# Mutating a nanobody against MsrB

The target is peptide methionine sulfoxide reductase MsrB.

Target sequence: MSKIEKSDADWKAQLTPEQYRVTRQHGTERAFTGEYWNHEADGVYVCVCCKAPLFDSLHKFDAHCGWPSFNQPLSKSAPVAESHDNSHGMVRTEVHCEHCGAHLGHVFNDGPPPTGLRYCINSASIDFQERKV

Starting nanobody, numbered sequentially rather than by an antibody scheme: QVQLVESGGGMVQPGGSLRLSCAASGFTFSDYVMSWVRRAPGKGPEWVSTISDSGRYTSYADSVKGRFTISRDNAKNTLYLQMNSLKPEDTALYYCARMAKDIPGGIYDHWGQGTQVTVSS

Co-folded model of the target and the binder:
């Protein structure tokens, strides 16, 4: 899959201030303020920046933390990439969109079966595309 | 200095009720998501309930739904847990926990000392 590169000015023009802060500046939305933490519709969550498909509602679960949470990426080929994060005096695994570099959130090993993973994702980093019946 | 002080625990018979309180100080309480977490003898921590910073949203572990009610009074800097229809399996040390707001991922950065709840006949 090809990577997408845009200038910072182009991203600012395309994104809301909160989307830009979170996806391009590694911000975190406040818990329980995002659009998708309690969202239950059936469909696909895509990168807000480049629209690449990232997560499926079938993998979404309630992690009780105020952010949308998934137990895996949409598929093995979904462009959810990882990096090492030492911020805040902690070792965590940051996740981002491989195509455009948008920061998405973090993945933890405290998730439910079958994967044991918790992808804790900012609503501001994703959009929702409802699955057609 | 951030302080969380739980109270209201005690011994109660099955079917009884208790109300736990957590007095918060040293921070702007209304900015923080708060949770109750319990630890039964010989077991690891178990999440019980979470309440959003404004109090608008609440969530509960399946084991306590319909029996426990989390609430907060931001004017009094106090978190509450109303526990009804108590069962022996609710016996645990109950902790008030503050969710970090500057560290993403639902991580708790401060804990109280806990208050003991014992449910037995």
């Amino acid at each position: 899959m090809s990577k997408i590169e845009k200038s910072d000015a182009d991203w600012k023009a395309q994104l809301t201030p909160e989307q830009y802060r979170v996806t391009r500046q590694h911000g975190t939305e406040r818990a329980f303020t995002g659009e998708y933490w309690n969202h239950e519709a059936d469909g696909v969550y895509v990168c807000v920046c480049c629209k690449a498909p990232l997560f499926d509602s079938l993998h979404k679960f309630d992690a009780h933390c105020g952010w949308p949470s998934f137990n895996q990426p949409l598929s093995k080929s979904a462009p959810v990439a990882e990096s090492h994060d030492n911020s805040h005096g902690m070792v965590r695994t940051e996740v981002h969109c491989e195509h455009c570099g948008a920061h998405l959130g973090h993945v933890f090993n405290d998730g439910p079966p079958p994967t044991g993973l918790r992808y804790c994702i900012n609503s501001a980093s994703i959009d929702f595309q409802e699955r057609k019946v | 200095q951030v302080q969380l002080v739980e109270s209201g625990g005690g011994m109660v018979q099955p079917g009884g009720s208790l109300r736990l309180s957590c007095a918060a100080s040293g921070f702007t309480f209304s900015d923080y998501v708060m949770s109750w977490v319990r630890r039964a003898p010989g077991k690891g921590p178990e999440w019980v309930s979470t309440i959003s910073d404004s109090g608008r949203y609440t969530s509960y572990a399946d084991s306590v739904k319909g029996r426990f009610t989390i609430s907060r009074d931001n004017a009094k800097n106090t978190l509450y847990l109303q526990m009804n229809s108590l069962k022996p399996e609710d016996t645990a040390l109950y902790y008030c926990a503050r969710m970090a707001k500057d560290i993403p991922g639902g991580i708790y950065d401060h804990w109280g000392q806990g208050t003991q709840v014992t449910v037995s006949s």

All structures and effects on binding described here are computed predictions, not measurements.

## Trial 1: K101->R

K101->R, in the nanobody's CDR3, leaves predicted affinity about the same. The lysine sits near target R30, and arginine keeps a positive charge in that same unfavorable spot. The starting sequence remains the best design so far.

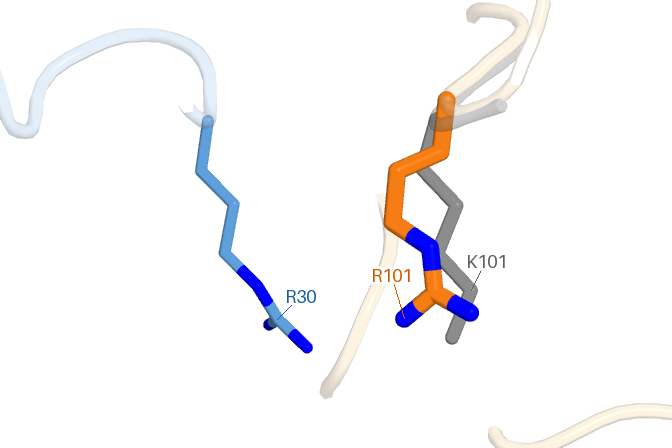
K101->R beside target R30, with the old side chain gray, the new one orange and target residues blue. Dashes in these pictures mark polar contacts in a single prediction; a bond that most other predictions lack is treated as absent in the text.

## Trial 2: V33->P/S54->D/A100->P

With V33->P/S54->D/A100->P, one mutation in each CDR, predicted affinity is much higher. Binder P33 rests against target F32 as the valine did, and position 54 has no consistent partner before or after. P100 meets target W67, where alanine made no lasting contact.

Elsewhere in CDR3, K101 gains a main-chain hydrogen bond with target A31 and P104 picks up target F108 and C120, while I107 leaves target M90. The prolines may hold the loops in a shape that fits, though no mutation can be credited individually. All three are carried forward.

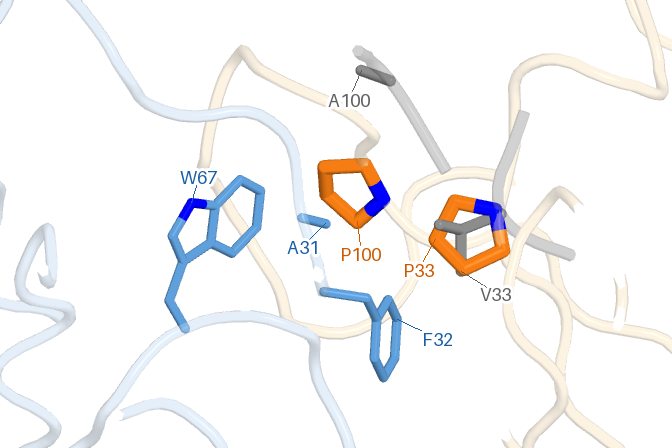
V33->P and A100->P with target A31, F32 and W67.

## Trial 3: Y57->R/I103->V/G105->Y

Y57->R/I103->V/G105->Y, spanning CDR2 and CDR3, gives much lower predicted affinity than the best design so far. Binder position 57 trades packing against target W37 for a hydrogen bond to the backbone of target F32. The smaller V103 still reaches target H88 and M90, and Y105 keeps its backbone bond to target R118 while adding M90 and R92. Losing the aromatic packing or the glycine's flexibility may outweigh those additions.

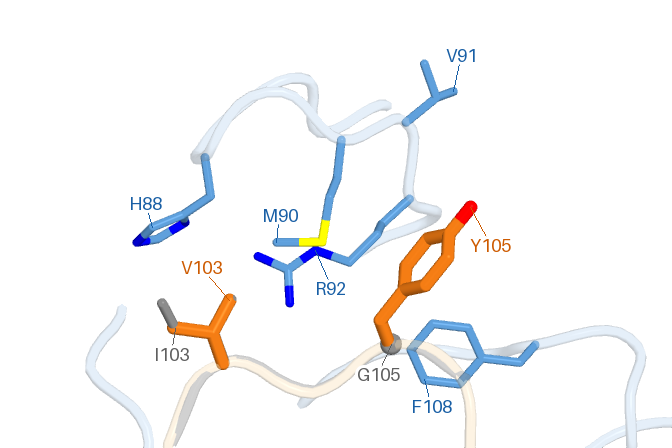
G105->Y and I103->V near target H88, M90, R92 and F108.

## Trial 4: M99->L/G106->W/I107->N

The CDR3 mutations M99->L/G106->W/I107->N lower predicted affinity sharply. Beforehand, M99 lies against target C65, I107 lies against target R118, and G106 grazes target D110 and R118. The mutant cannot be placed reliably, so there are no new contacts to read. Crowding by the tryptophan and loss of nonpolar packing are both plausible.

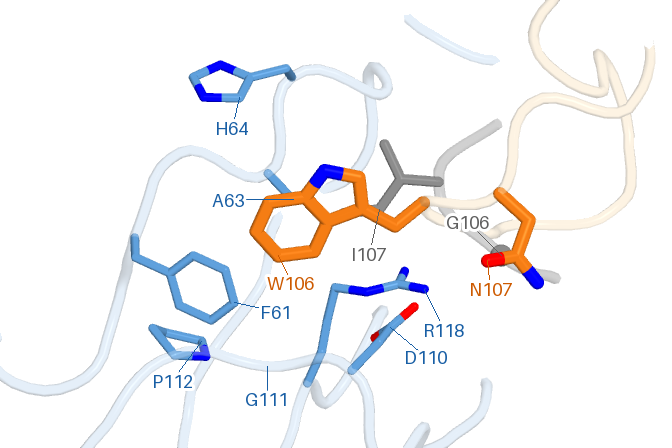
G106->W and I107->N near target F61, H64, D110 and R118.

## Trial 5: P104->I

Predicted affinity is lower with P104->I in CDR3. The proline nestles among target T28, W67, F108 and C120, with its backbone bonded to target R92. Isoleucine gives up all of this for a backbone bond to target R118, and neighboring binder I103 loses target M90. Being hydrophobic is evidently not enough here, and a side chain branched close to the backbone may be the problem.

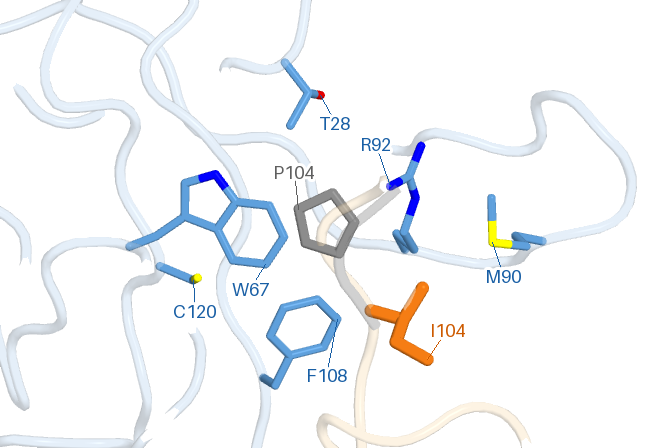
P104->I among target T28, W67, R92, F108 and C120.

## Trial 6: Y57->H

Y57->H in CDR2 makes little difference to predicted affinity. Histidine lies against target W37 as tyrosine does, suggesting that a smaller ring can serve this contact. The best design so far keeps Y57.

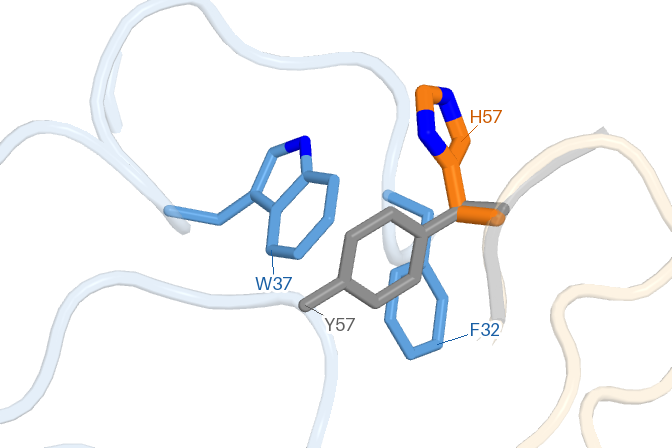
Y57->H beside target F32 and W37.

## Trial 7: P100->A/K101->P/P104->M

Combining P100->A/K101->P/P104->M in CDR3 lowers predicted affinity. A100 only brushes target W67, while P101 removes the like charge near target R30, packs against that residue and keeps the backbone bond to target A31. M104 retains the proline's partners and extends to target G105, I121 and N122.

Against those gains, binder I103 loses target M90, and binder G105 and I107 both lose target R118. The loop seems to sit less well overall, but this trial alone cannot say which mutation is responsible.

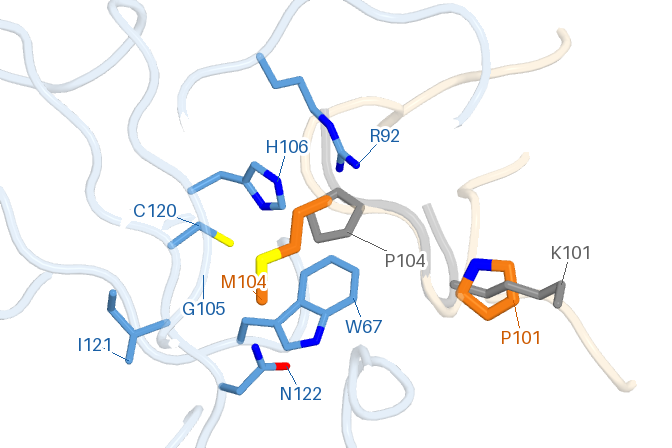
P104->M and K101->P with target W67, R92, C120, I121 and N122.

## Trial 8: S52->V/Y57->M/P104->D

Predicted affinity is far lower after S52->V/Y57->M/P104->D. In CDR2, V52 and M57 preserve the contacts with target F32 and W37 respectively, and binder M99 also reaches F32. In CDR3, D104 keeps the backbone bond to target R92 and adds a salt bridge to it, but the proline's packing is gone. That exchange is the likeliest cause, since a short, charged side chain is a poor match for a largely nonpolar pocket.

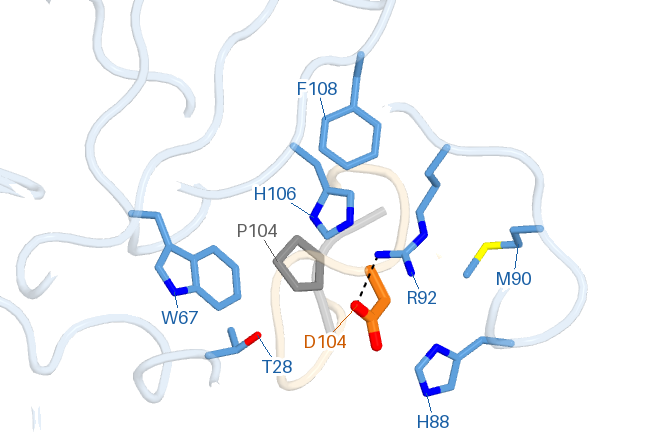
P104->D among target T28, W67, R92 and F108.

## Trial 9: D31->E/T50->D/S52->D

D31->E/T50->D/S52->D, in CDR1 and CDR2, makes predicted affinity much lower. In the best design so far, D31 forms a salt bridge and a backbone hydrogen bond with target R30. T50 and S52 touch target F32, and T50 also bonds to the backbone of target H64. No trustworthy complex emerges for the mutant, but burying two carboxylates against a phenyl ring would probably be costly.

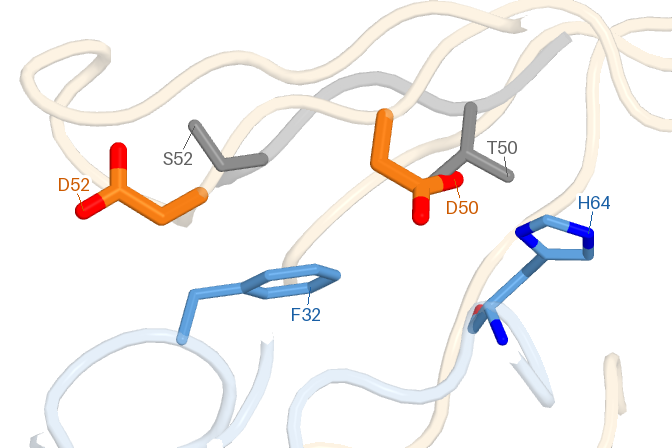
T50->D and S52->D beside target F32 and H64.

## Trial 10: D31->G/P104->L/I107->L

With D31->G/P104->L/I107->L, in CDR1 and CDR3, predicted affinity is far lower. G31 loses the aspartate's hold on target R30. L104 only skims target R92 and F108, L107 makes just glancing contact around target R118, and binder P100 comes away from target W67. The leucines apparently cannot reproduce the earlier fit, although their effect is entangled with the lost salt bridge.

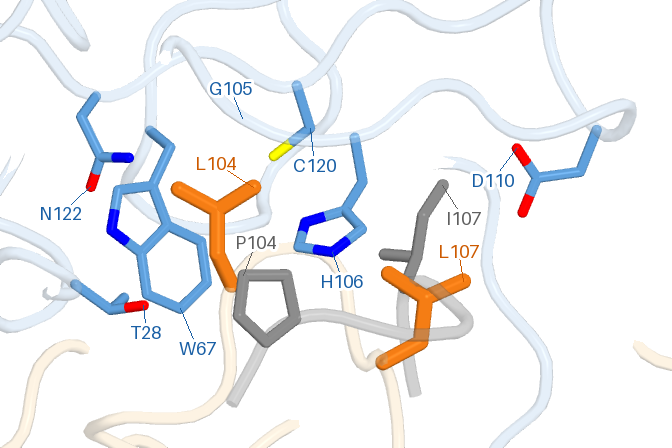
P104->L and I107->L with target T28, W67, D110, C120 and N122.

## Trial 11: K101->P

On its own, K101->P in CDR3 leaves predicted affinity essentially unchanged. The main-chain bond to target A31 survives and the repulsion with target R30 goes, but binder P100 loses its packing against target W67. These effects may cancel, and K101 stays.

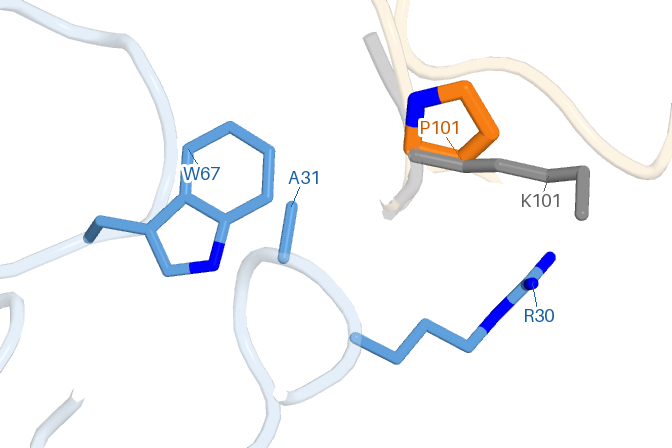
K101->P near target R30, A31 and W67.

## Trial 12: P104->M

P104->M alone gives higher predicted affinity. This CDR3 methionine keeps target T28, W67, F108 and C120 and the backbone bond to R92, and reaches on to target G105, I121 and N122. Only the contact between binder I103 and target M90 is lost. A long, unbranched, uncharged side chain seems able to thread into space that isoleucine and leucine did not fill. That makes sense for an enzyme whose substrate is oxidized methionine.

M104 joins the best design so far. Since K101->P alone was neutral, the drop in trial 7 now points to P100->A or to an interaction among those mutations.

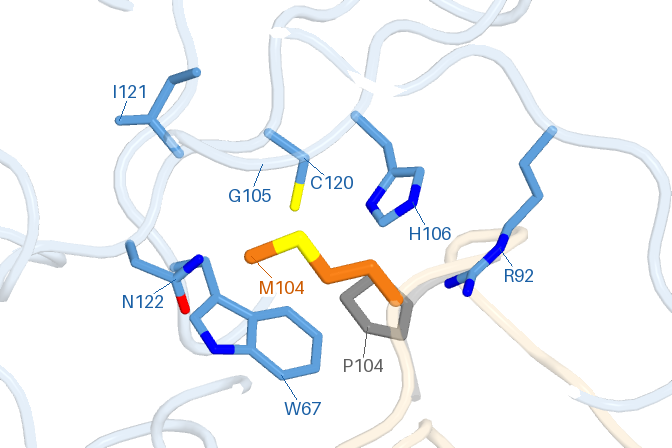
P104->M among target W67, R92, G105, C120, I121 and N122.

## Trial 13: P33->V/M99->Y/I103->H

P33->V/M99->Y/I103->H, in CDR1 and CDR3, has much lower predicted affinity than the best design so far. The original residues contact target F32, C65 and H88 respectively, and the mutant has no dependable placement to compare. Valine at 33 touched target F32 in the starting design, so suspicion leans toward the new rings in CDR3, but the cause is unresolved.

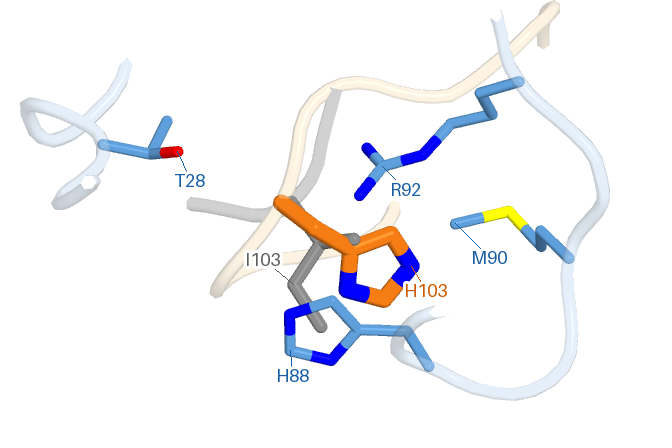
I103->H near target T28, H88, M90 and R92.

## Trial 14: D102->R

D102->R in CDR3 lowers predicted affinity. The aspartate only lightly touches target T28, E29, R30 and W67. Arginine engages more closely, packing against target T28 and R30 and bonding to the T28 backbone, but it brings positive charge near target R21 and R30. The repulsion probably costs more than the added contact returns.

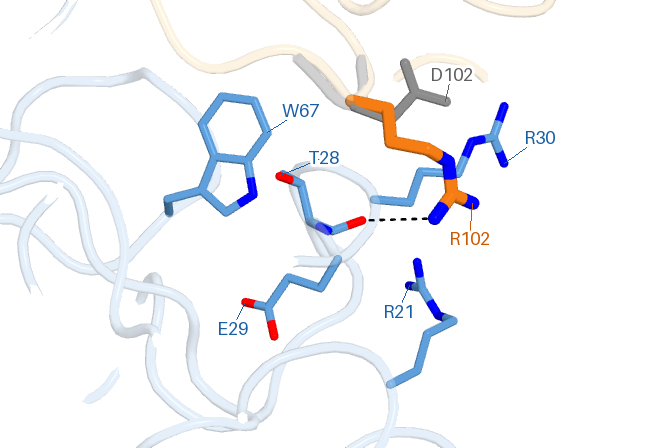
D102->R with target R21, T28, E29 and R30.

## Trial 15: P33->Y

Predicted affinity is much lower with P33->Y in CDR1. Tyrosine keeps the proline's partner, target F32, and adds packing and a hydrogen bond at target A31. However, binder Y57 loses target F32 and W37, and P100 loses target W67, even as I103 regains target M90. The large ring appears to wedge the neighboring loops off their partners.

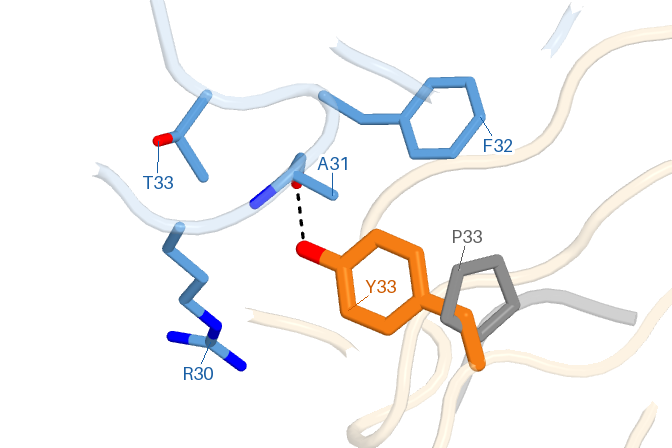
P33->Y beside target R30, A31, F32 and T33.

## Trial 16: M104->E

M104->E in CDR3 lowers predicted affinity greatly. Glutamate still reaches target T28, G105 and N122, and forms hydrogen bonds with target H103, H106 and N122, but it gives up target W67, F108, C120 and I121. Binder P100, K101 and I107 also lose their hold on target W67, A31 and R118, while I103 recovers target M90. The new bonds presumably cannot pay for burying a charge and shedding nonpolar contact, so M104 stays.

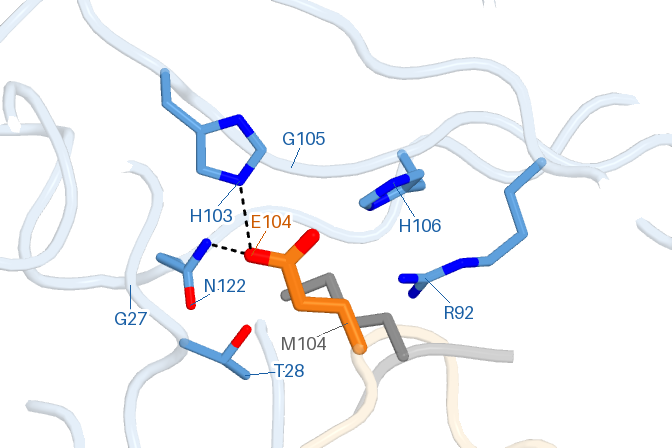
M104->E among target T28, R92, H103, H106 and N122.

## The final design and what MsrB favors

The best design overall comes from trial 12 and carries V33->P/S54->D/A100->P/P104->M. Its predicted affinity is much higher than that of the start, and its interface is modelled with moderate confidence.

Final sequence: QVQLVESGGGMVQPGGSLRLSCAASGFTFSDYPMSWVRRAPGKGPEWVSTISDDGRYTSYADSVKGRFTISRDNAKNTLYLQMNSLKPEDTALYYCARMPKDIMGGIYDHWGQGTQVTVSS

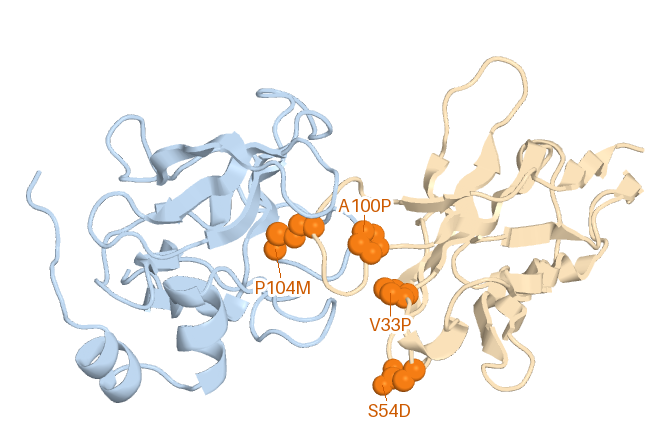
The final complex, with the target pale blue, the binder pale orange and side chains that differ from the start as orange spheres.

The predictions favor methionine at binder position 104, reaching into the pocket lined by target W67, F108 and C120. Proline is the next best tried, and every design with a branched or acidic residue there fares worse. The rest of CDR3 supports it with nonpolar side chains at 99, 100, 103 and 107, and with backbone bonds from K101 and G105 to target A31 and R118. Prolines at 33 and 100 are favored, although they arrived together with D54 and their separate shares are uncertain.

Around target F32, the predictions favor compact, uncharged residues at binder positions 33, 50 and 52, with a ring at 57 against target W37. Near target R30, they favor keeping the binder's acidic D31 and D53, while position 101 tolerates lysine, arginine or proline. They argue against bulk at 33, positive charge at 102, and new hydrogen bonds or salt bridges bought at the expense of existing packing.